Researcher: The target is FbpA, the Fur-regulated basic protein from Bacillales, and the binder is a nanobody. What makes this site hard?

Modeller: It mixes chemistries at close quarters. The target's helices offer greasy residues (I15, L16, V47, L48, F51) beside positive K12, R19 and K43, negative E40, and aromatic Y39 and Y44. W63 sits in a loop nearby. A binder has to bury grease without stranding charge.

Researcher: Here are the sequences, each numbered straight along its chain, so these aren't standard antibody numbers.
Target: MGILYESVIQQKRNILIKRLAELKISKAQSGKSIHECDYEELKYELVLASFREIDSEAAENIWY
Starting nanobody: QVQLVETGGGLVQAGGSLRLSCAASGNVSSIDIAGWYRQAPGKQRELVAAIFDSGRTFYADSVQGRFTISRDNAKNAVYLQMNSLTPEDTAVYFCNALIFNVSYDADLYTYWGQGTQVTVSS

Predicted structure:
């Protein structure tokens, strides 16, 4: 019934899948393909990847 | 454009507590993933805690049970309650927010605060 909601969630899923693919991640920890993961599972996989890799985007965040 | 401002850092004795706050301002609809990172001098920035828009939370092993991340969606604010602090927790703490833009140039945008110093003395 939530067609607009489902469209937004699918768009978020697609963006997360692209980000994970850029990090060379094709499967969740379970072995499930990231293309089969739902929105919460994809966010979880991105958080796990972030524990392994940090990208600093604030040029002004230099330690003293 | 989104700006993140951290507050609540400072000097505290070992065993003490601090509460960090991160306020998002600007054109913010909602924060989809928020986190706290920290960086000690000469070390890599590391993820400390993360919280989803659903409220699900995640913690680094080194802070599990001592730190609590939370959020207030109405204020677009994120918090880190830090208890049982040790000198090893001394670092600059950074708020991080991942926010989807789902308009015609849709993407996931990443924002960082400037950081707040936490110093834990023995």
């Amino acid at each position: 019934m939530g067609i607009l909601y489902e469209s937004v969630i699918q768009q978020k899923r697609n963006i997360l899948i692209k980000r994970l693919a850029e990090l060379k991640i094709s499967k969740a920890q379970s072995g499930k393909s990231i293309h089969e993961c739902d929105y919460e599972e994809l966010k979880y996989e991105l958080v796990l990847a972030s524990f392994r890799e940090i990208d600093s985007e604030a040029a002004e965040n230099i330690w003293y | 454009q989104v700006q993140l401002v951290e507050t609540g850092g400072g000097l505290v004795q070992a065993g003490g507590s601090l509460r960090l706050s991160c306020a998002a301002s600007g054109n913010v609809s909602s924060i989809d993933i928020a986190g706290w990172y920290r960086q000690a001098p000469g070390k890599q920035r590391e993820l400390v805690a993360a919280i989803f828009d659903s409220g699900r939370t995640f913690y680094a092993d080194s802070v599990q049970g001592r730190f609590t991340i939370s959020r207030d969606n109405a204020k677009n604010a994120v918090y880190l309650q830090m208890n049982s602090l040790t000198p090893e927790d001394t670092a600059v703490y950074f708020c991080n927010a991942l926010i989807f833009n789902v308009s015609y140039d849709a993407d996931l945008y990443t924002y960082w605060g400037q950081g707040t110093q936490v110093t834990v003395s023995s």

Modeller: Every mutation we discuss is in the nanobody. Structures and outcomes alike are computed, not measured; the binding effects are plausible, but they remain predictions, and whether any design really binds is unknown.

Researcher: The starting design is the first parent. Does F100S with D105S, both in CDR3, bring about stronger binding than the parent's?

Modeller: Yes, stronger binding is predicted, so both mutations are carried forward. F100 lies against the target's K12, I15, L16 and Y39, while S100 only comes near K12. D105 has no steady contact, and S105 sits just within reach of V8 and K12. The binder also shifts, bringing its I33 onto V47 and its F58 onto L48 and F51. That added greasy contact may outweigh what F100 gives up, but the two mutations can't be separated.

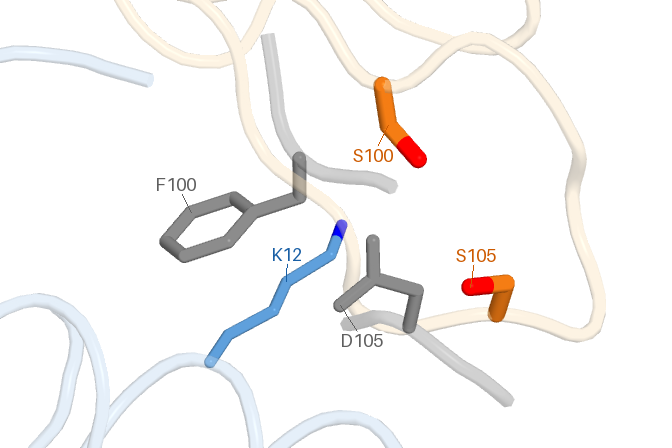
F100S and D105S near target K12, with the old side chains in gray, the new ones in orange and the target's residues in blue. Throughout, dashed lines are the polar contacts of just the one model drawn; only those that persist from model to model count as bonds in the text.

Researcher: Next is F58L in CDR2. Does it weaken or strengthen binding to the target?

Modeller: It strengthens it, by prediction, and L58 joins the parent. F58 touches the target's Y44, V47, L48 and F51; L58 keeps all but L48. Leucine is still greasy enough for this patch, though the contacts alone don't explain why it does better than phenylalanine.

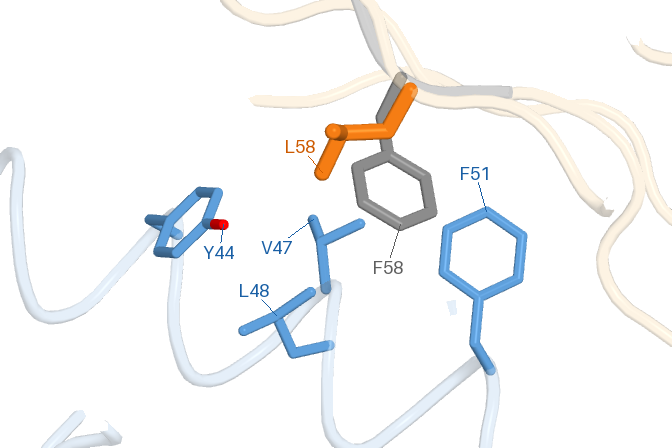
F58L beside target residues Y44, V47, L48 and F51.

Researcher: Is D32S in CDR1 plus L108F in CDR3 something I'd regret ordering, binding-wise?

Modeller: Probably; predicted binding gets much worse, and the model can't place the variant reliably. In the parent, D32 forms a salt bridge with the target's K12 and a hydrogen bond with Y39. L108 rests on K12, I15 and Y39, and its backbone hydrogen-bonds to R19. Serine has no charge to offer K12, which probably hurts, but the pair doesn't show how much L108F contributes. The parent stays.

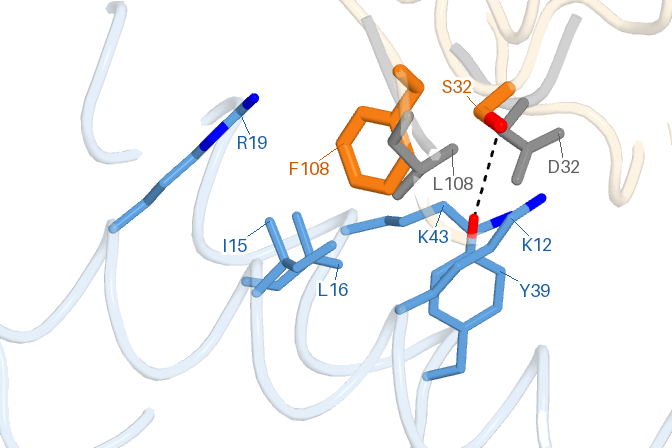
D32S and L108F, with target residues K12, I15, L16, R19, Y39 and K43.

Researcher: Could T110S, in CDR3, weaken the interaction with the target?

Modeller: Unlikely; it's expected to stay similar, and the parent is kept. T110 hydrogen-bonds to the target's R19. S110 loses that and lies against W63 and Y64 instead, while the binder's I33, Y37 and N96 also reach W63. Those gains may offset the lost bond.

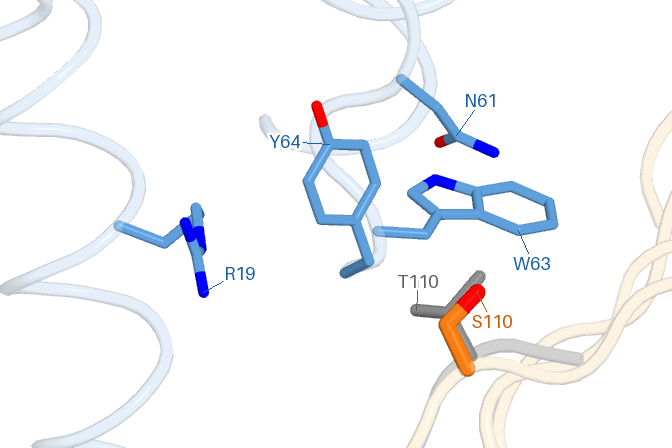
T110S near target residues R19, N61, W63 and Y64.

Researcher: Categorise R56M in CDR2 together with L108Q.

Modeller: Affinity-reducing, by prediction, so neither is kept. M56 still touches the target's Y44, as R56 does. Q108 keeps K12 and gains a hydrogen bond to Y39, but loses I15 and the backbone bond to R19. A polar side chain is probably a poor substitute for leucine beside I15, which makes L108Q the likelier culprit, though not a proven one.

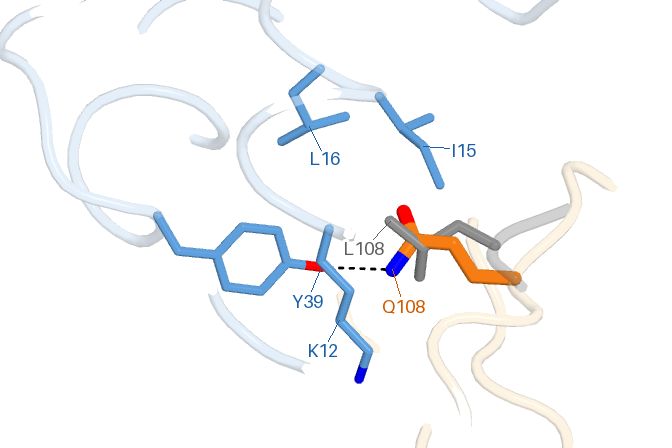
L108Q near target residues K12, I15, L16 and Y39.

Researcher: True or false: the F52K, T110F variant binds the target less tightly than the parent does.

Modeller: True, it's predicted to bind far less tightly, with no dependable placement. The parent stands. F52, in CDR2, covers the target's K43, Y44 and V47, and T110 bonds to R19. Lysine would put a positive charge beside K43 where an aromatic ring had been, a likely problem, but T110F could share the blame.

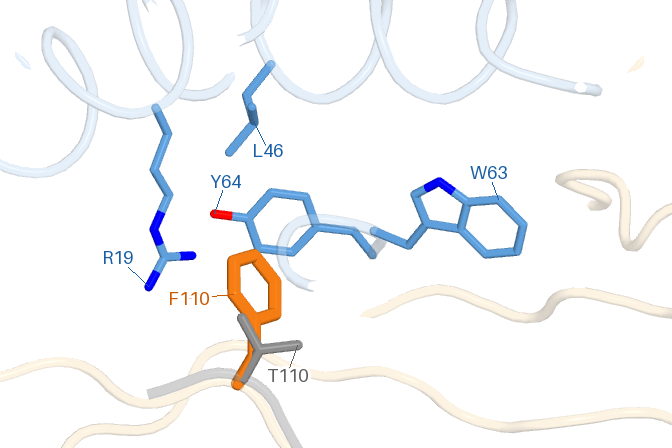
T110F laid onto the parent's pose, near target residues R19, L46, W63 and Y64.

Researcher: Then take F52R by itself. Does it bring about stronger binding than the parent's?

Modeller: No, binding is predicted to weaken severely, and again the pose is unreliable. The parent is unchanged. With no second mutation, the loss belongs to position 52. Arginine, like lysine, swaps a greasy ring for a positive charge near the target's K43, which probably costs both the burial over V47 and Y44 and some repulsion.

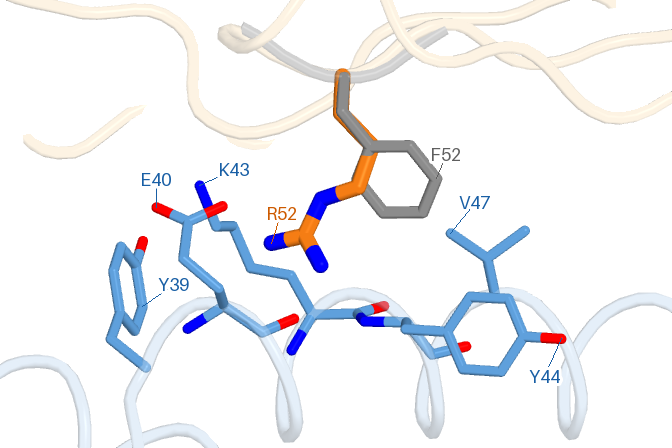
F52R laid onto the parent's pose, near target residues Y39, E40, K43, Y44 and V47.

Researcher: Does Y104G, in CDR3, weaken or strengthen binding to the target?

Modeller: Neither; the prediction holds steady, and the parent stays. Y104 only grazes the target's V8, and so does G104. A side chain that does so little can probably be removed cheaply.

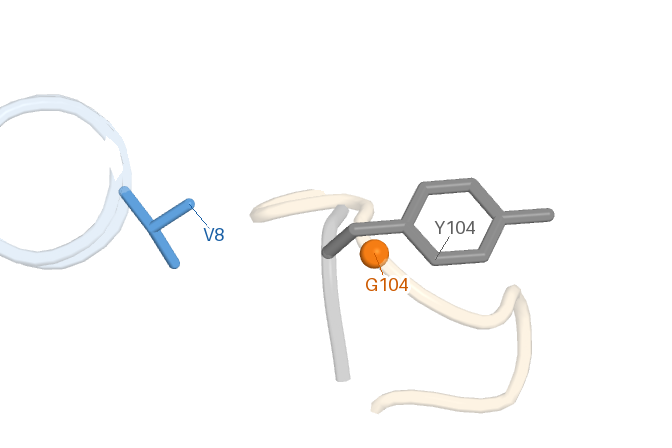
Y104G near target residue V8.

Researcher: And Y104R: is that something I'd regret ordering, binding-wise?

Modeller: Not really; predicted binding is about unchanged, and the parent is kept. R104 has no steady contact with the target. Elsewhere, the binder's A106 leaves V8, while I33 and N96 meet W63 and T110 hydrogen-bonds to W63's backbone. An arginine that points at nothing on the target probably has little to gain or lose.

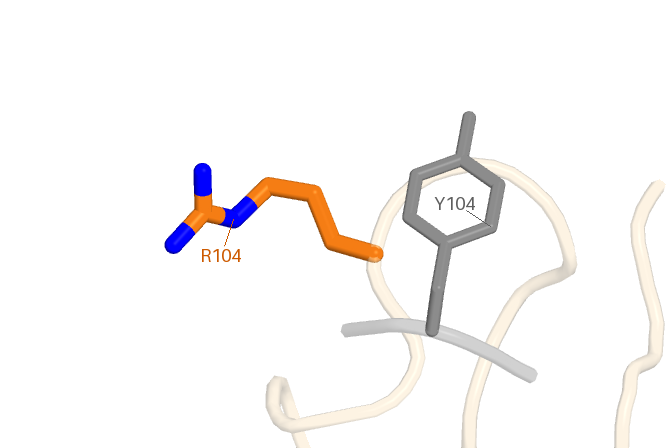
Y104R, with no target residue close enough to be drawn.

Researcher: Could R56N, in CDR2, weaken the interaction with the target?

Modeller: Unlikely; it's modelled as similar, so the parent carries on. R56 lies against the target's Y44, and N56 is too short to keep a steady contact. That contact seems to contribute little.

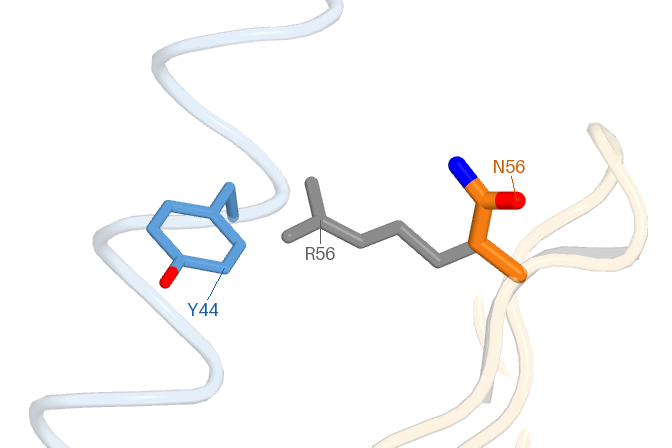
R56N near target residue Y44.

Researcher: Categorise I33K in CDR1 with L58I in CDR2.

Modeller: Strongly affinity-reducing, by prediction, with no trustworthy pose. The parent remains. I33 sits on the target's K43 and V47, and L58 on Y44, V47 and F51. Lysine at 33 would bring a positive charge towards K43, whereas L58I stays greasy. I33K is the likelier cause, but the pair leaves that open.

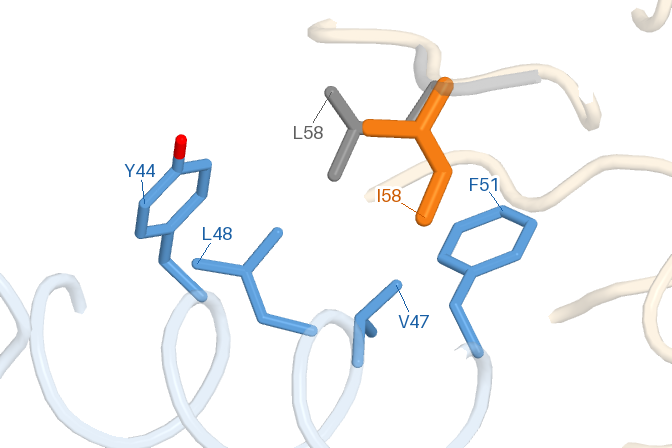
L58I laid onto the parent's pose, near target residues Y44, V47, L48 and F51.

Researcher: True or false: the F52D, S100F variant binds the target less tightly than the parent does.

Modeller: True, it's predicted to bind less tightly, and the parent is kept. F100 regains K12, I15, L16 and Y39 on the target, but D52 loses the greasy contacts and ends up near E40, also negative. The binder shifts: S54 and R56 now bond to E40, while D32 loses Y39 and I33 loses K43. Losing the ring at 52 is a plausible reason, though both mutations are in play.

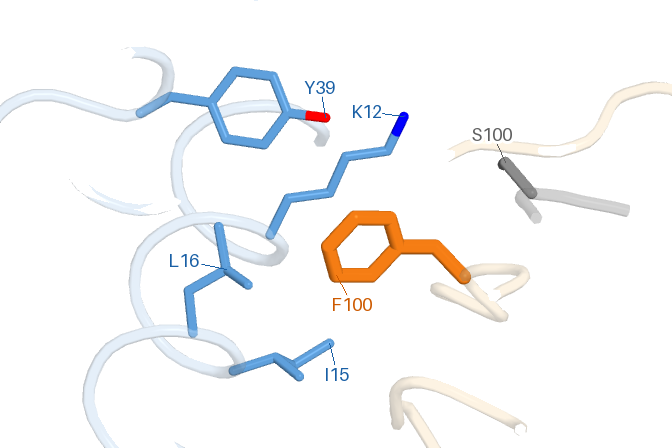
S100F near target residues K12, I15, L16 and Y39.

Researcher: Does D32Y with L98H bring about stronger binding than the parent's?

Modeller: No, binding is predicted to weaken greatly, and the parent holds. Y32 touches the target's K12, L16 and Y39 but gives up D32's salt bridge and hydrogen bond. H98, in CDR3, reaches L46 and hydrogen-bonds to S50, where L98 made only marginal contact. The whole binder shifts too. Tyrosine can't supply the negative charge that faces K12, which may matter most, but L98H isn't tested separately.

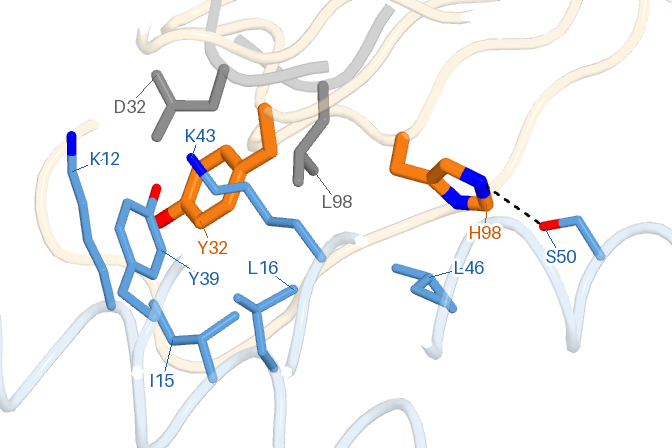
D32Y and L98H near target residues K12, I15, L16, Y39, K43, L46 and S50.

Researcher: Does T110N weaken or strengthen binding to the target?

Modeller: Neither; it's predicted to be steady, and the parent stays. N110, like S110, loses the hydrogen bond to the target's R19 and lies against W63. The bond to R19 seems dispensable, perhaps because W63 offers another contact.

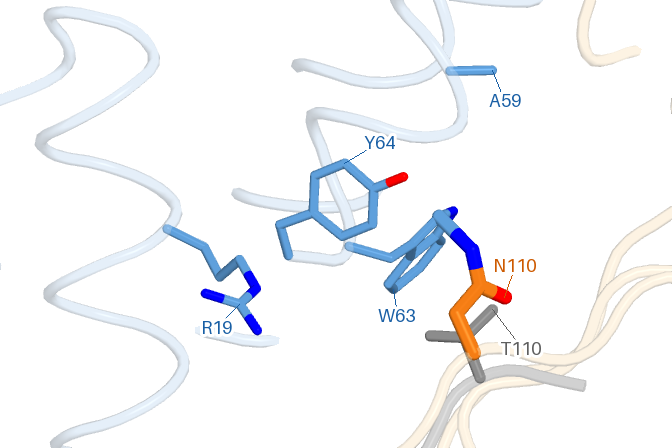
T110N near target residues R19, A59, W63 and Y64.

Researcher: Is L108W something I'd regret ordering, binding-wise?

Modeller: Probably; predicted binding gets far worse, and the parent is retained. W108 touches K12, I15, L16 and Y39 on the target, more residues than L108 does, yet the backbone bond to R19 disappears. The binder's D32 also loses its packing against Y39, and A106 leaves V8. This mutation is alone, so the loss is its own; the ring system is probably too bulky here.

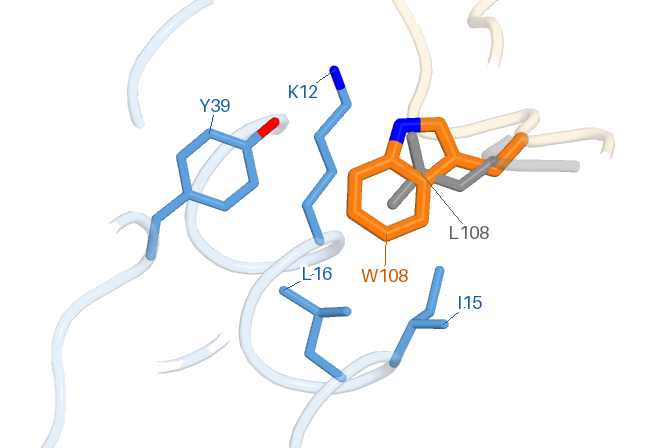
L108W near target residues K12, I15, L16 and Y39.

Researcher: Could S105Y with L108A weaken the interaction with the target?

Modeller: Yes, it likely weakens it a great deal, by prediction, so the parent stands. A108 makes only marginal contact with the target's I15 and R19, and Y105 finds no steady partner. T110 gains W63, but A106 loses Q11. Alanine is probably too small to fill leucine's place, though S105Y isn't ruled out as a contributor.

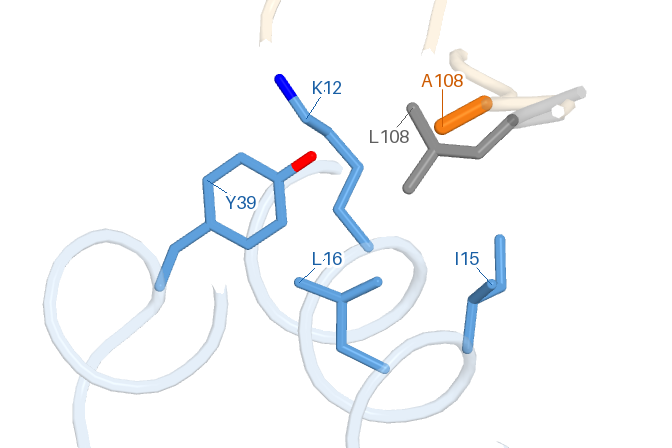
L108A near target residues K12, I15, L16 and Y39.

Researcher: Categorise S100N.

Modeller: Affinity-enhancing, by prediction, and N100 enters the parent. S100 only comes near the target's K12, while N100 rests against it. The binder's A106 gains a backbone hydrogen bond to Q11 and contact with K12, and T110 meets W63; A106 loses V8 and L108 loses Y39. Asparagine's longer polar side chain probably suits the space beside K12 better.

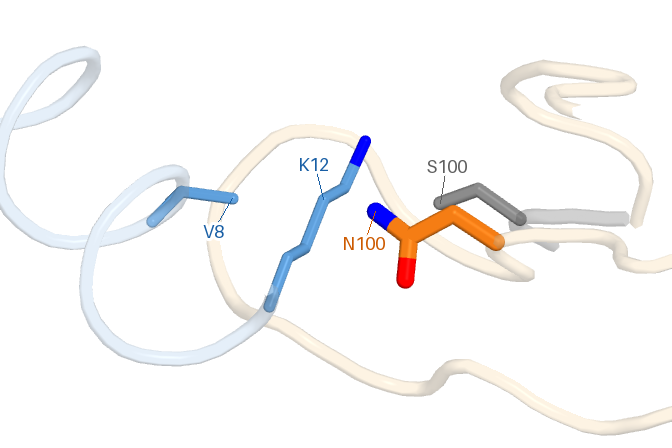
S100N near target residues V8 and K12.

Researcher: So where does that leave the best design?

Modeller: The S100N variant is the overall best, predicted to bind far better than the starting design. It differs by F58L, F100N and D105S.
Final nanobody: QVQLVETGGGLVQAGGSLRLSCAASGNVSSIDIAGWYRQAPGKQRELVAAIFDSGRTLYADSVQGRFTISRDNAKNAVYLQMNSLTPEDTAVYFCNALINNVSYSADLYTYWGQGTQVTVSS

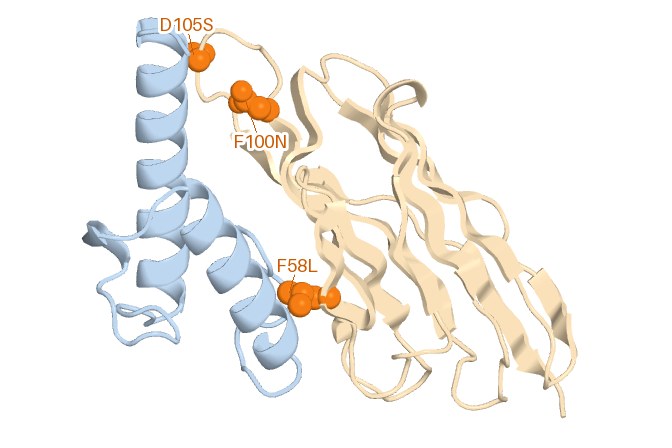
The whole final complex, target in pale blue and binder in pale orange, with the side chains changed from the start as orange spheres.

Researcher: What does this target want from a binder?

Modeller: The predictions favor a greasy centre with a charged edge. At 52, keep the aromatic ring over K43, Y44 and V47: arginine fails alone, and lysine and aspartate fail in pairs. At 58, leucine beats phenylalanine against Y44, V47 and F51; isoleucine is unresolved. At 108, leucine's size and greasiness look right beside K12 and I15. Tryptophan fails alone, and phenylalanine, glutamine and alanine all fail in company.

Researcher: And the polar positions?

Modeller: Keep D32 facing K12 and Y39; serine and tyrosine both do badly there, though never alone. Keep I33 greasy near K43 and V47, with the same caution about lysine. At 100, a small polar residue is favored, asparagine over serine, next to K12. Positions 104 and 56 are forgiving: glycine or arginine at 104 and asparagine at 56 change little. So is 110 for serine or asparagine, while phenylalanine there is unresolved. Above all, avoid putting positive charge near K43, and don't count contacts as proof of affinity: L108W touches more of the target's side chains and is still predicted to bind far worse.